# Side-chain recognition at the helical face of a Pseudomonas DUF3077 protein

The target is a DUF3077 domain-containing protein from Pseudomonas sp., and the sequence used may represent a single domain of it.

Target sequence: MIQTTSPVTTQTHFSPTEGRPLFSVNPGIPVDDALEQAAILLGCIEHLVVCDASTSKGSANATLQYLSEMAHAVVAACKKEPVQA

Its site is mostly helical, with nonpolar residues lying among acidic, polar and basic ones. The binder is a helical minibinder of 85 residues.

Starting binder: EDALELIGNILERFVRPIIKEREEILEEEEISEEEIEEYIRIIKLSASEALKKLREILIKYFKMIRKGDPDADEEIEEEIEKIAN

Modelled complex:
């Protein structure tokens, strides 16, 4: 097996809301590309944390929650595929 | 021990306190209303620093994966553990 398979994402559901997940990370995305997007998301979260003067309101925090769930799910989708039995 | 799982844990550890409602923070941290603004400022600064480091680690990781670096997982795990602890 001298194949050039690059690691790819697995489908990973997420939702900041209760109940069934509303969103998922698409499977089959090259992991290096997905991690690049996760890095962008972390930059967005960091920017909001630094620039937002008020974070004590529940509705104002929803943006951070969504971005955090997205970043977490993207990273989780990049975990190595288990070795098949 | 999974490097990507550690990234998710750090993200949650640093973002979760910021998105909590003010009243929840007062109860859980046992701090006065006079202290809460300084507390929020400190946790936002701490989160900003951690998120910058995580972003840098992710950028390094996806670049290593693009080059096919066989040590990518091990090196990134070591760097993440410094932040996680």
């Amino acid at each position: 097996m001298i194949q050039t398979t690059s690691p790819v994402t697995t489908q990973t559901h997420f939702s900041p809301t209760e109940g069934r997940p509303l969103f998922s990370v698409n499977p089959g995305i090259p992991v290096d590309d997905a991690l690049e997007q996760a890095a962008i998301l972390l930059g967005c979260i960091e920017h909001l944390v630094v620039c937002d003067a008020s974070t004590s309101k529940g509705s104002a925090n929803a943006t951070l929650q969504y971005l955090s769930e997205m970043a977490h799910a993207v990273v989780a989708a990049c975990k190595k595929e288990p070795v098949q039995a | 021990e999974d490097a990507l799982e550690l990234i998710g844990n750090i993200l949650e550890r640093f973002v979760r306190p910021i998105i909590k409602e003010r009243e929840e923070i007062l109860e859980e941290e046992e701090i006065s209303e006079e202290e809460i603004e300084e507390y929020i400022r400190i946790i936002k600064l701490s989160a900003s620093e951690a998120l910058k480091k995580l972003r840098e680690i992710l950028i390094k990781y996806f670049k290593m994966i693009r080059k096919g670096d066989p040590d990518a997982d091990e090196e990134i795990e070591e760097e993440i553990e410094k932040i996680a602890n």

Nothing here is measured: all structures and effects on binding come from computational prediction. Each design adds one mutation to the current lead, initially the starting binder, and is compared with it.

## The margins of the binding face

The first design, R66→F, replaces a helix 3 arginine that forms salt bridges with the target's D32, D33 and E36. When it is introduced, predicted binding declines sharply. No reliable bound arrangement emerges, probably because an uncharged ring cannot complement this acidic cluster.

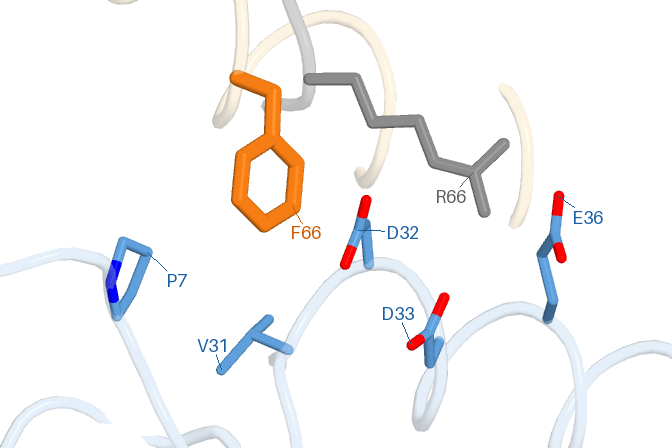
R66→F near target P7, V31, D32, D33 and E36, with the old side chain gray, the new one orange and target residues blue. Throughout, dashed lines are the polar contacts of just the one model drawn; only those that persist from model to model count as bonds in the text.

In helix 1, I19→E changes a residue that rests against target N61, L64 and Q65 and hydrogen-bonds to N61 through the backbone. This is probably a much worse binder. Its placement becomes uncertain, and the likely cause is a charge forced against L64, where isoleucine offers nonpolar surface.

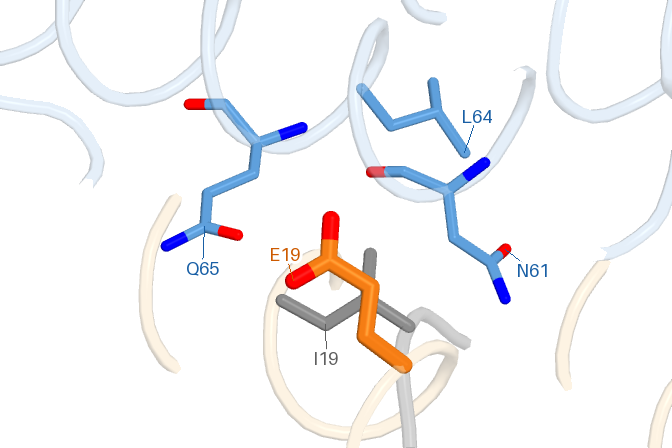
I19→E beside target N61, L64 and Q65.

Y61→H alters the binder ring that lies on target L35. Once it is introduced, the design is expected to be a far weaker binder. The model cannot settle on a complex; the smaller, more polar histidine may cover the leucine poorly.

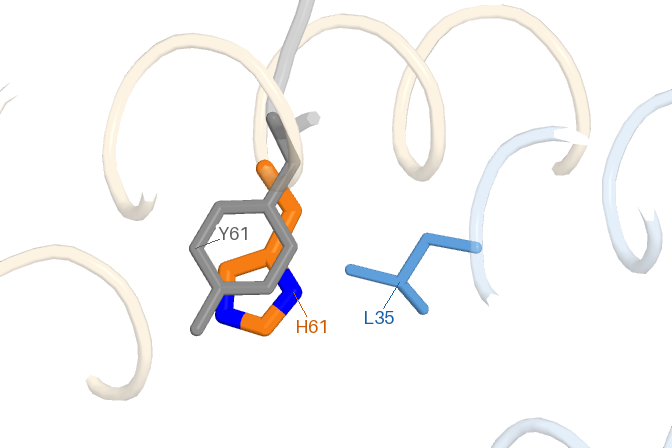
Y61→H beside target L35.

D73→E lengthens a helix 4 side chain that pairs with target K80. The prediction is a large regression from the current lead. Glutamate only grazes K80, while binder I19 loses its contacts with target N61 and binder L58 leaves target L42. The charge is unchanged, so side-chain geometry seems to matter.

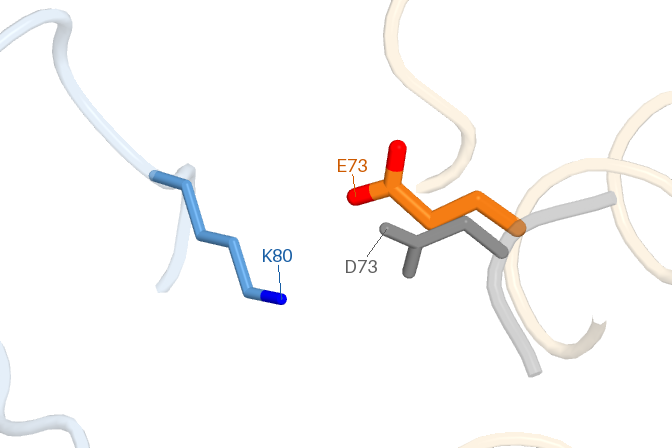
D73→E beside target K80.

## Helix 3 and the amino terminus

K52→G removes a binder side chain that lies against target E46. With this mutation, the modelled interaction weakens. Glycine scarcely reaches E46, and the salt bridge from binder E5 to target K79 disappears. Lost packing, lost positive charge and a more flexible helix could all contribute.

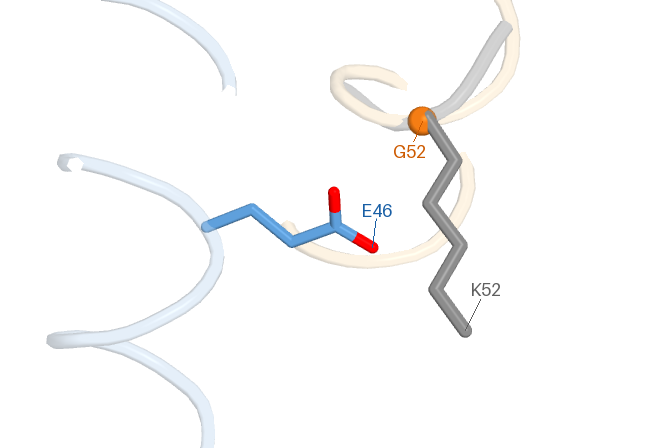
K52→G beside target E46.

E1→S changes the binder's first residue, which has no lasting contact with the target. Should it be made, recognition is predicted to improve, and this design becomes the current lead. Serine merely brushes target K79, too little to explain the gain.

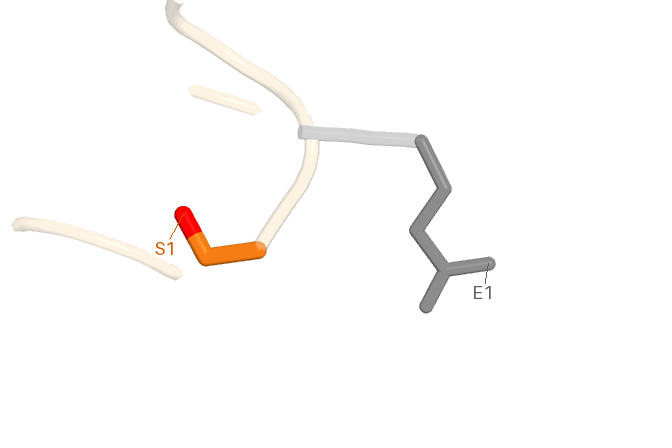
E1→S, with the old binder laid onto the new pose and no target residue near enough to draw.

K44→I replaces a binder lysine that, in the starting complex, lies on target V49 and hydrogen-bonds to the backbone of D52. When it enters the current lead, computed binding falls steeply. No dependable complex results. Lysine combines a long nonpolar stem with a charged tip, and the shorter, branched isoleucine presumably cannot do the work of both.

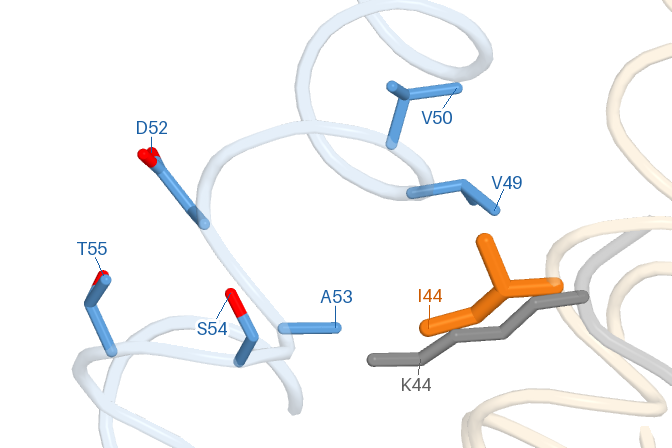
K44→I near target V49, V50, D52, A53, S54 and T55.

A50→I enlarges a helix 3 residue with no regular target contact. The result is probably a worse binder. Isoleucine also stays clear of the target, but contacts move elsewhere: binder V15 meets target S68, binder R16 pairs with target E69, and binder I19 loses its hydrogen bond to N61. The added bulk may disturb how the binder's helices fit together.

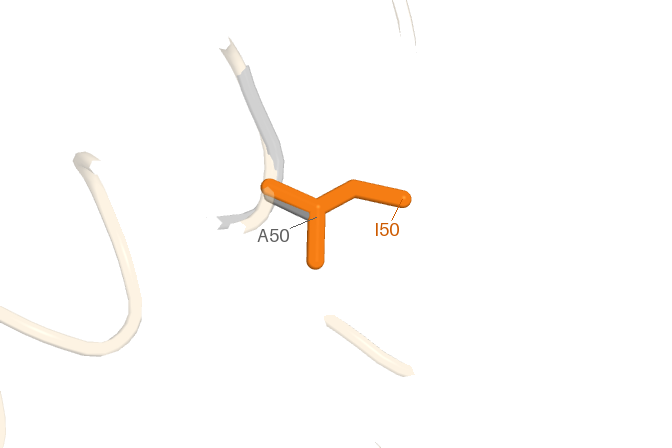
A50→I, with no target residue near enough to draw.

K53→A shortens another binder residue that stands apart from the target. Once it is made, the design is predicted to bind more weakly. Alanine makes no steady contact either, yet binder I19 and D73 lose their respective links to target N61 and K80. Any effect appears indirect, and the contacts do not reveal its route.

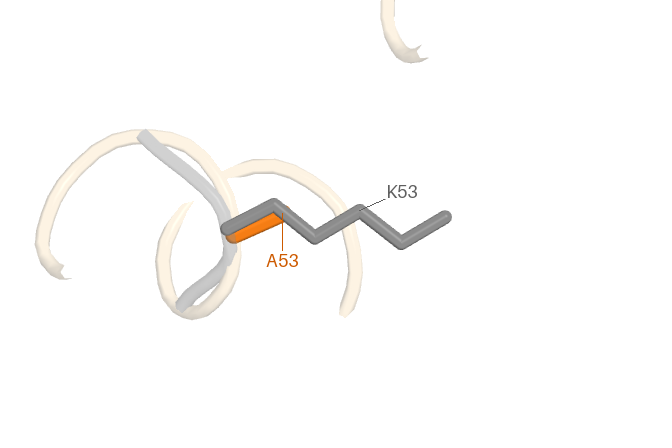
K53→A, with no target residue near enough to draw.

I40→T puts a smaller, polar residue where the binder leans on target T55. The model finds a regression from the current lead. Threonine has no persistent contact, which suggests that isoleucine's extra nonpolar bulk is useful at this edge.

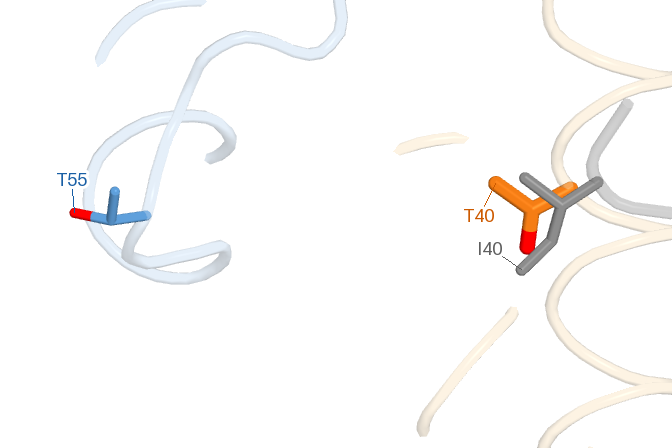
I40→T beside target T55.

## Helix 1 and the surface around target V75

L4→A trims a binder leucine that sits against target V75 and C78. With alanine in place, the predicted interaction strengthens, and the design becomes the current lead, retaining E1→S. A4 packs against target V75 and A76 and makes a backbone hydrogen bond to H72. Binder D2 gains a salt bridge with target K79, although binder R55 leaves target L42. The smaller side chain plausibly lets the start of helix 1 seat more closely.

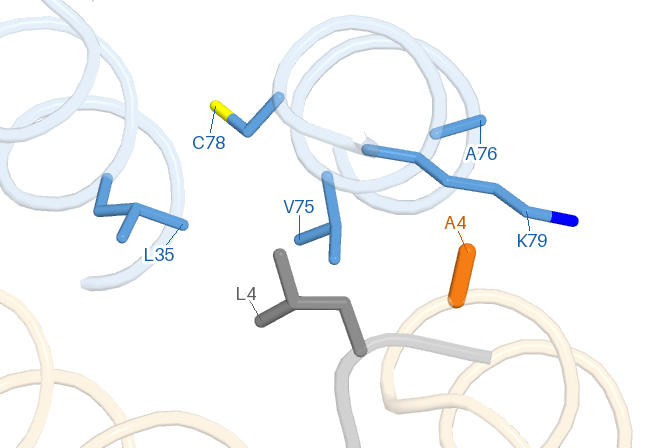
L4→A near target L35, V75, A76, C78 and K79.

One helical turn along, G8→A adds a methyl group where the binder just skims target H72. Recognition is expected to deteriorate greatly. A8 meets target A76 and the binder shifts, bringing its A4 against target C78 and K79 and its E5 against K79. The binder's D2, A4 and I18 lose target K79, V75 and V49, respectively. Apparently even a methyl group is too large for the previous fit.

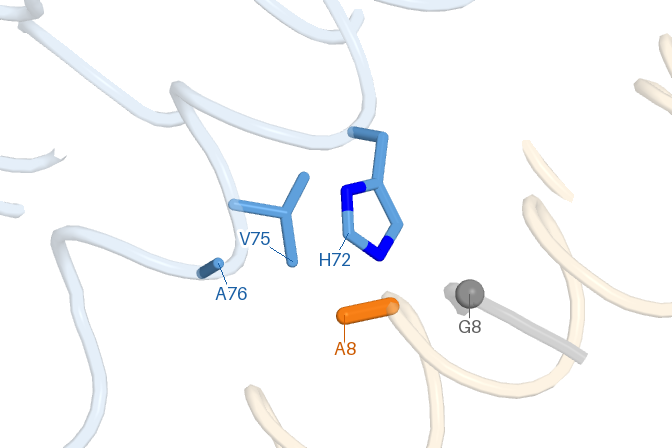
G8→A near target H72, V75 and A76, with the old binder laid onto the new pose.

## The nonpolar center and its surroundings

L51→F places an aromatic ring where the binder's leucine contacts target I45 and E46. On its introduction, predicted binding drops markedly. The binder can no longer be positioned with confidence, perhaps because the rigid ring overfills a space that suits leucine.

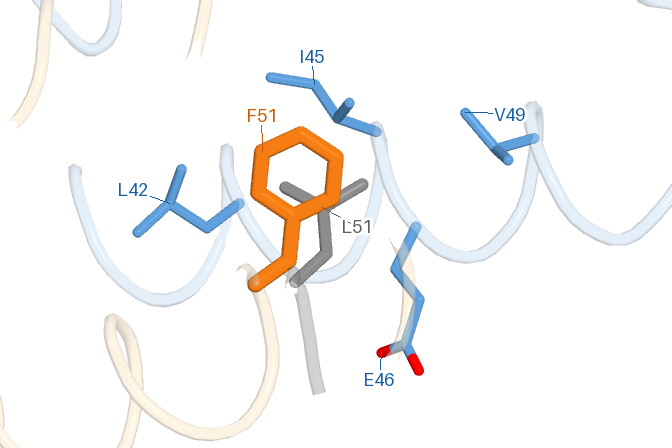
L51→F near target L42, I45, E46 and V49.

E27→N changes a helix 2 residue that makes no sustained target contact. This is probably a far worse binder. The complex becomes ill-defined, a result the contacts leave unexplained. Asparagine's lower helix propensity is one possibility, and the lost charge another.

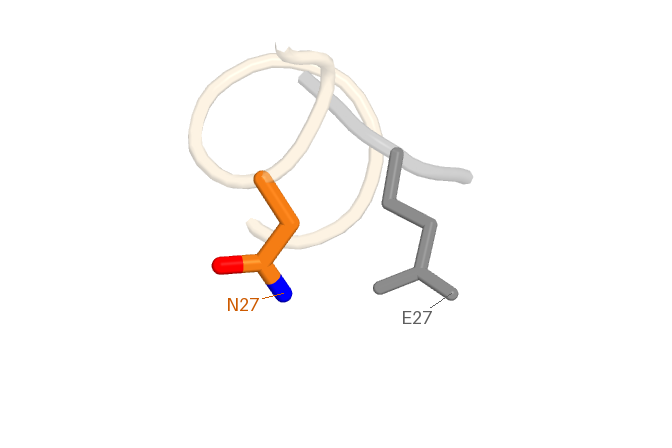
E27→N, with the variant laid onto the earlier design's pose and no target residue near enough to draw.

F62→V shrinks a binder residue spanning target D32, L35 and E36. Once it is introduced, the binder is predicted to be neither appreciably tighter nor weaker, and the current lead stays. Valine gives up D32 but keeps L35 and E36, while binder D73 gains a hydrogen bond to target T5. The full ring thus seems dispensable.

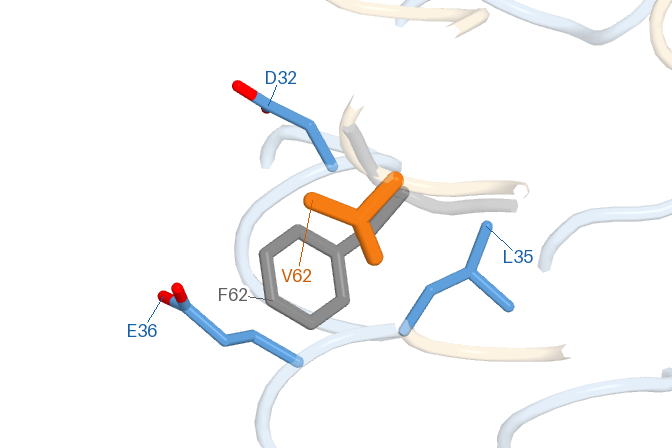
F62→V beside target D32, L35 and E36.

L58→I moves the branch point of a binder side chain nestled against target A38, A39 and L42. The computed outcome is a severe regression from the current lead. No convincing binding mode is found. Since size and hydrophobicity hardly change, shape is the likely cause: isoleucine branches next to the backbone and may fit this surface badly.

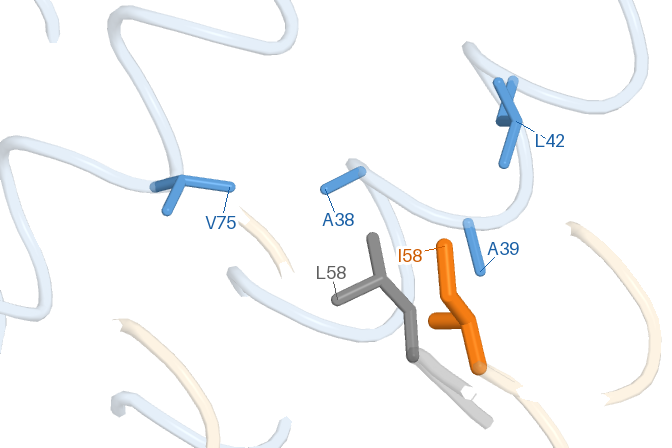
L58→I near target A38, A39, L42 and V75.

D73→Q replaces the binder aspartate that by now only lightly touches target K80. With this mutation, the predicted interaction weakens greatly. Glutamine holds no steady target contact, and binder I19 loses target Q65. Both glutamine and glutamate are longer than aspartate, and both fare poorly, so the short side chain may support the binder's local structure.

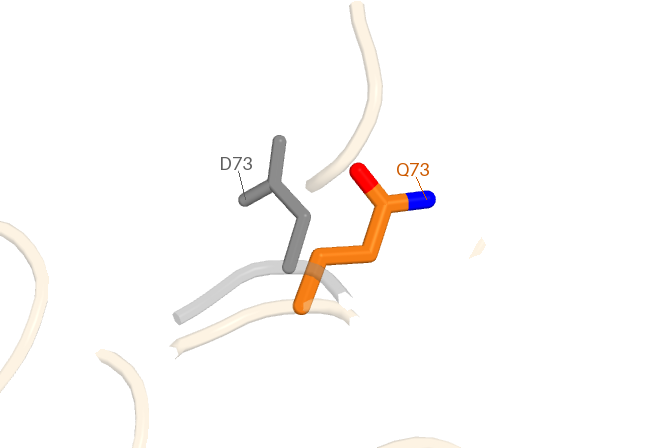
D73→Q, with the old binder laid onto the new pose and no target residue near enough to draw.

## The interface as a whole

The best design carries E1→S and L4→A. It is predicted to bind far better than the starting binder, and its interface is modelled with confidence.

Final binder: SDAAELIGNILERFVRPIIKEREEILEEEEISEEEIEEYIRIIKLSASEALKKLREILIKYFKMIRKGDPDADEEIEEEIEKIAN

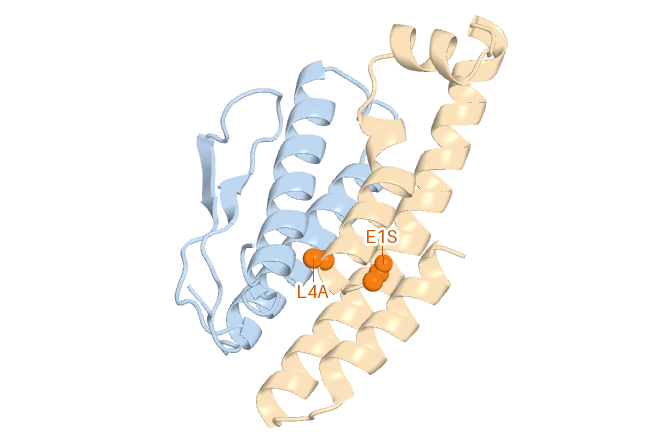
The final complex, with the target pale blue, the binder pale orange and side chains that differ from the start shown as orange spheres.

The predictions favor a closely fitted nonpolar center. Binder L51 and L58 suit the target stretch from A38 to E46, while I19 covers target L64, Y61 covers L35 and I40 offers nonpolar bulk toward T55. Binder position 62 accepts valine as well as phenylalanine. Binder I7, L11, I18, L54 and I65 also line the interface, but are not varied here.

Around that center, the predictions favor arginine at binder position 66, facing the target's acidic D32, D33 and E36, and lysines at 44 and 52, against target V49 and E46. Near target H72, V75 and A76, small residues do best: alanine at binder position 4 and glycine at 8, with serine preferred to glutamate at the amino terminus.

The changes to avoid, by these predictions, are removing those positive charges, making the nonpolar contacts more polar, enlarging positions 8 or 51, moving the branch at 58 and lengthening D73. Binder E27, A50 and K53 also call for caution, since mutations there lower predicted binding even without steady contact with the target.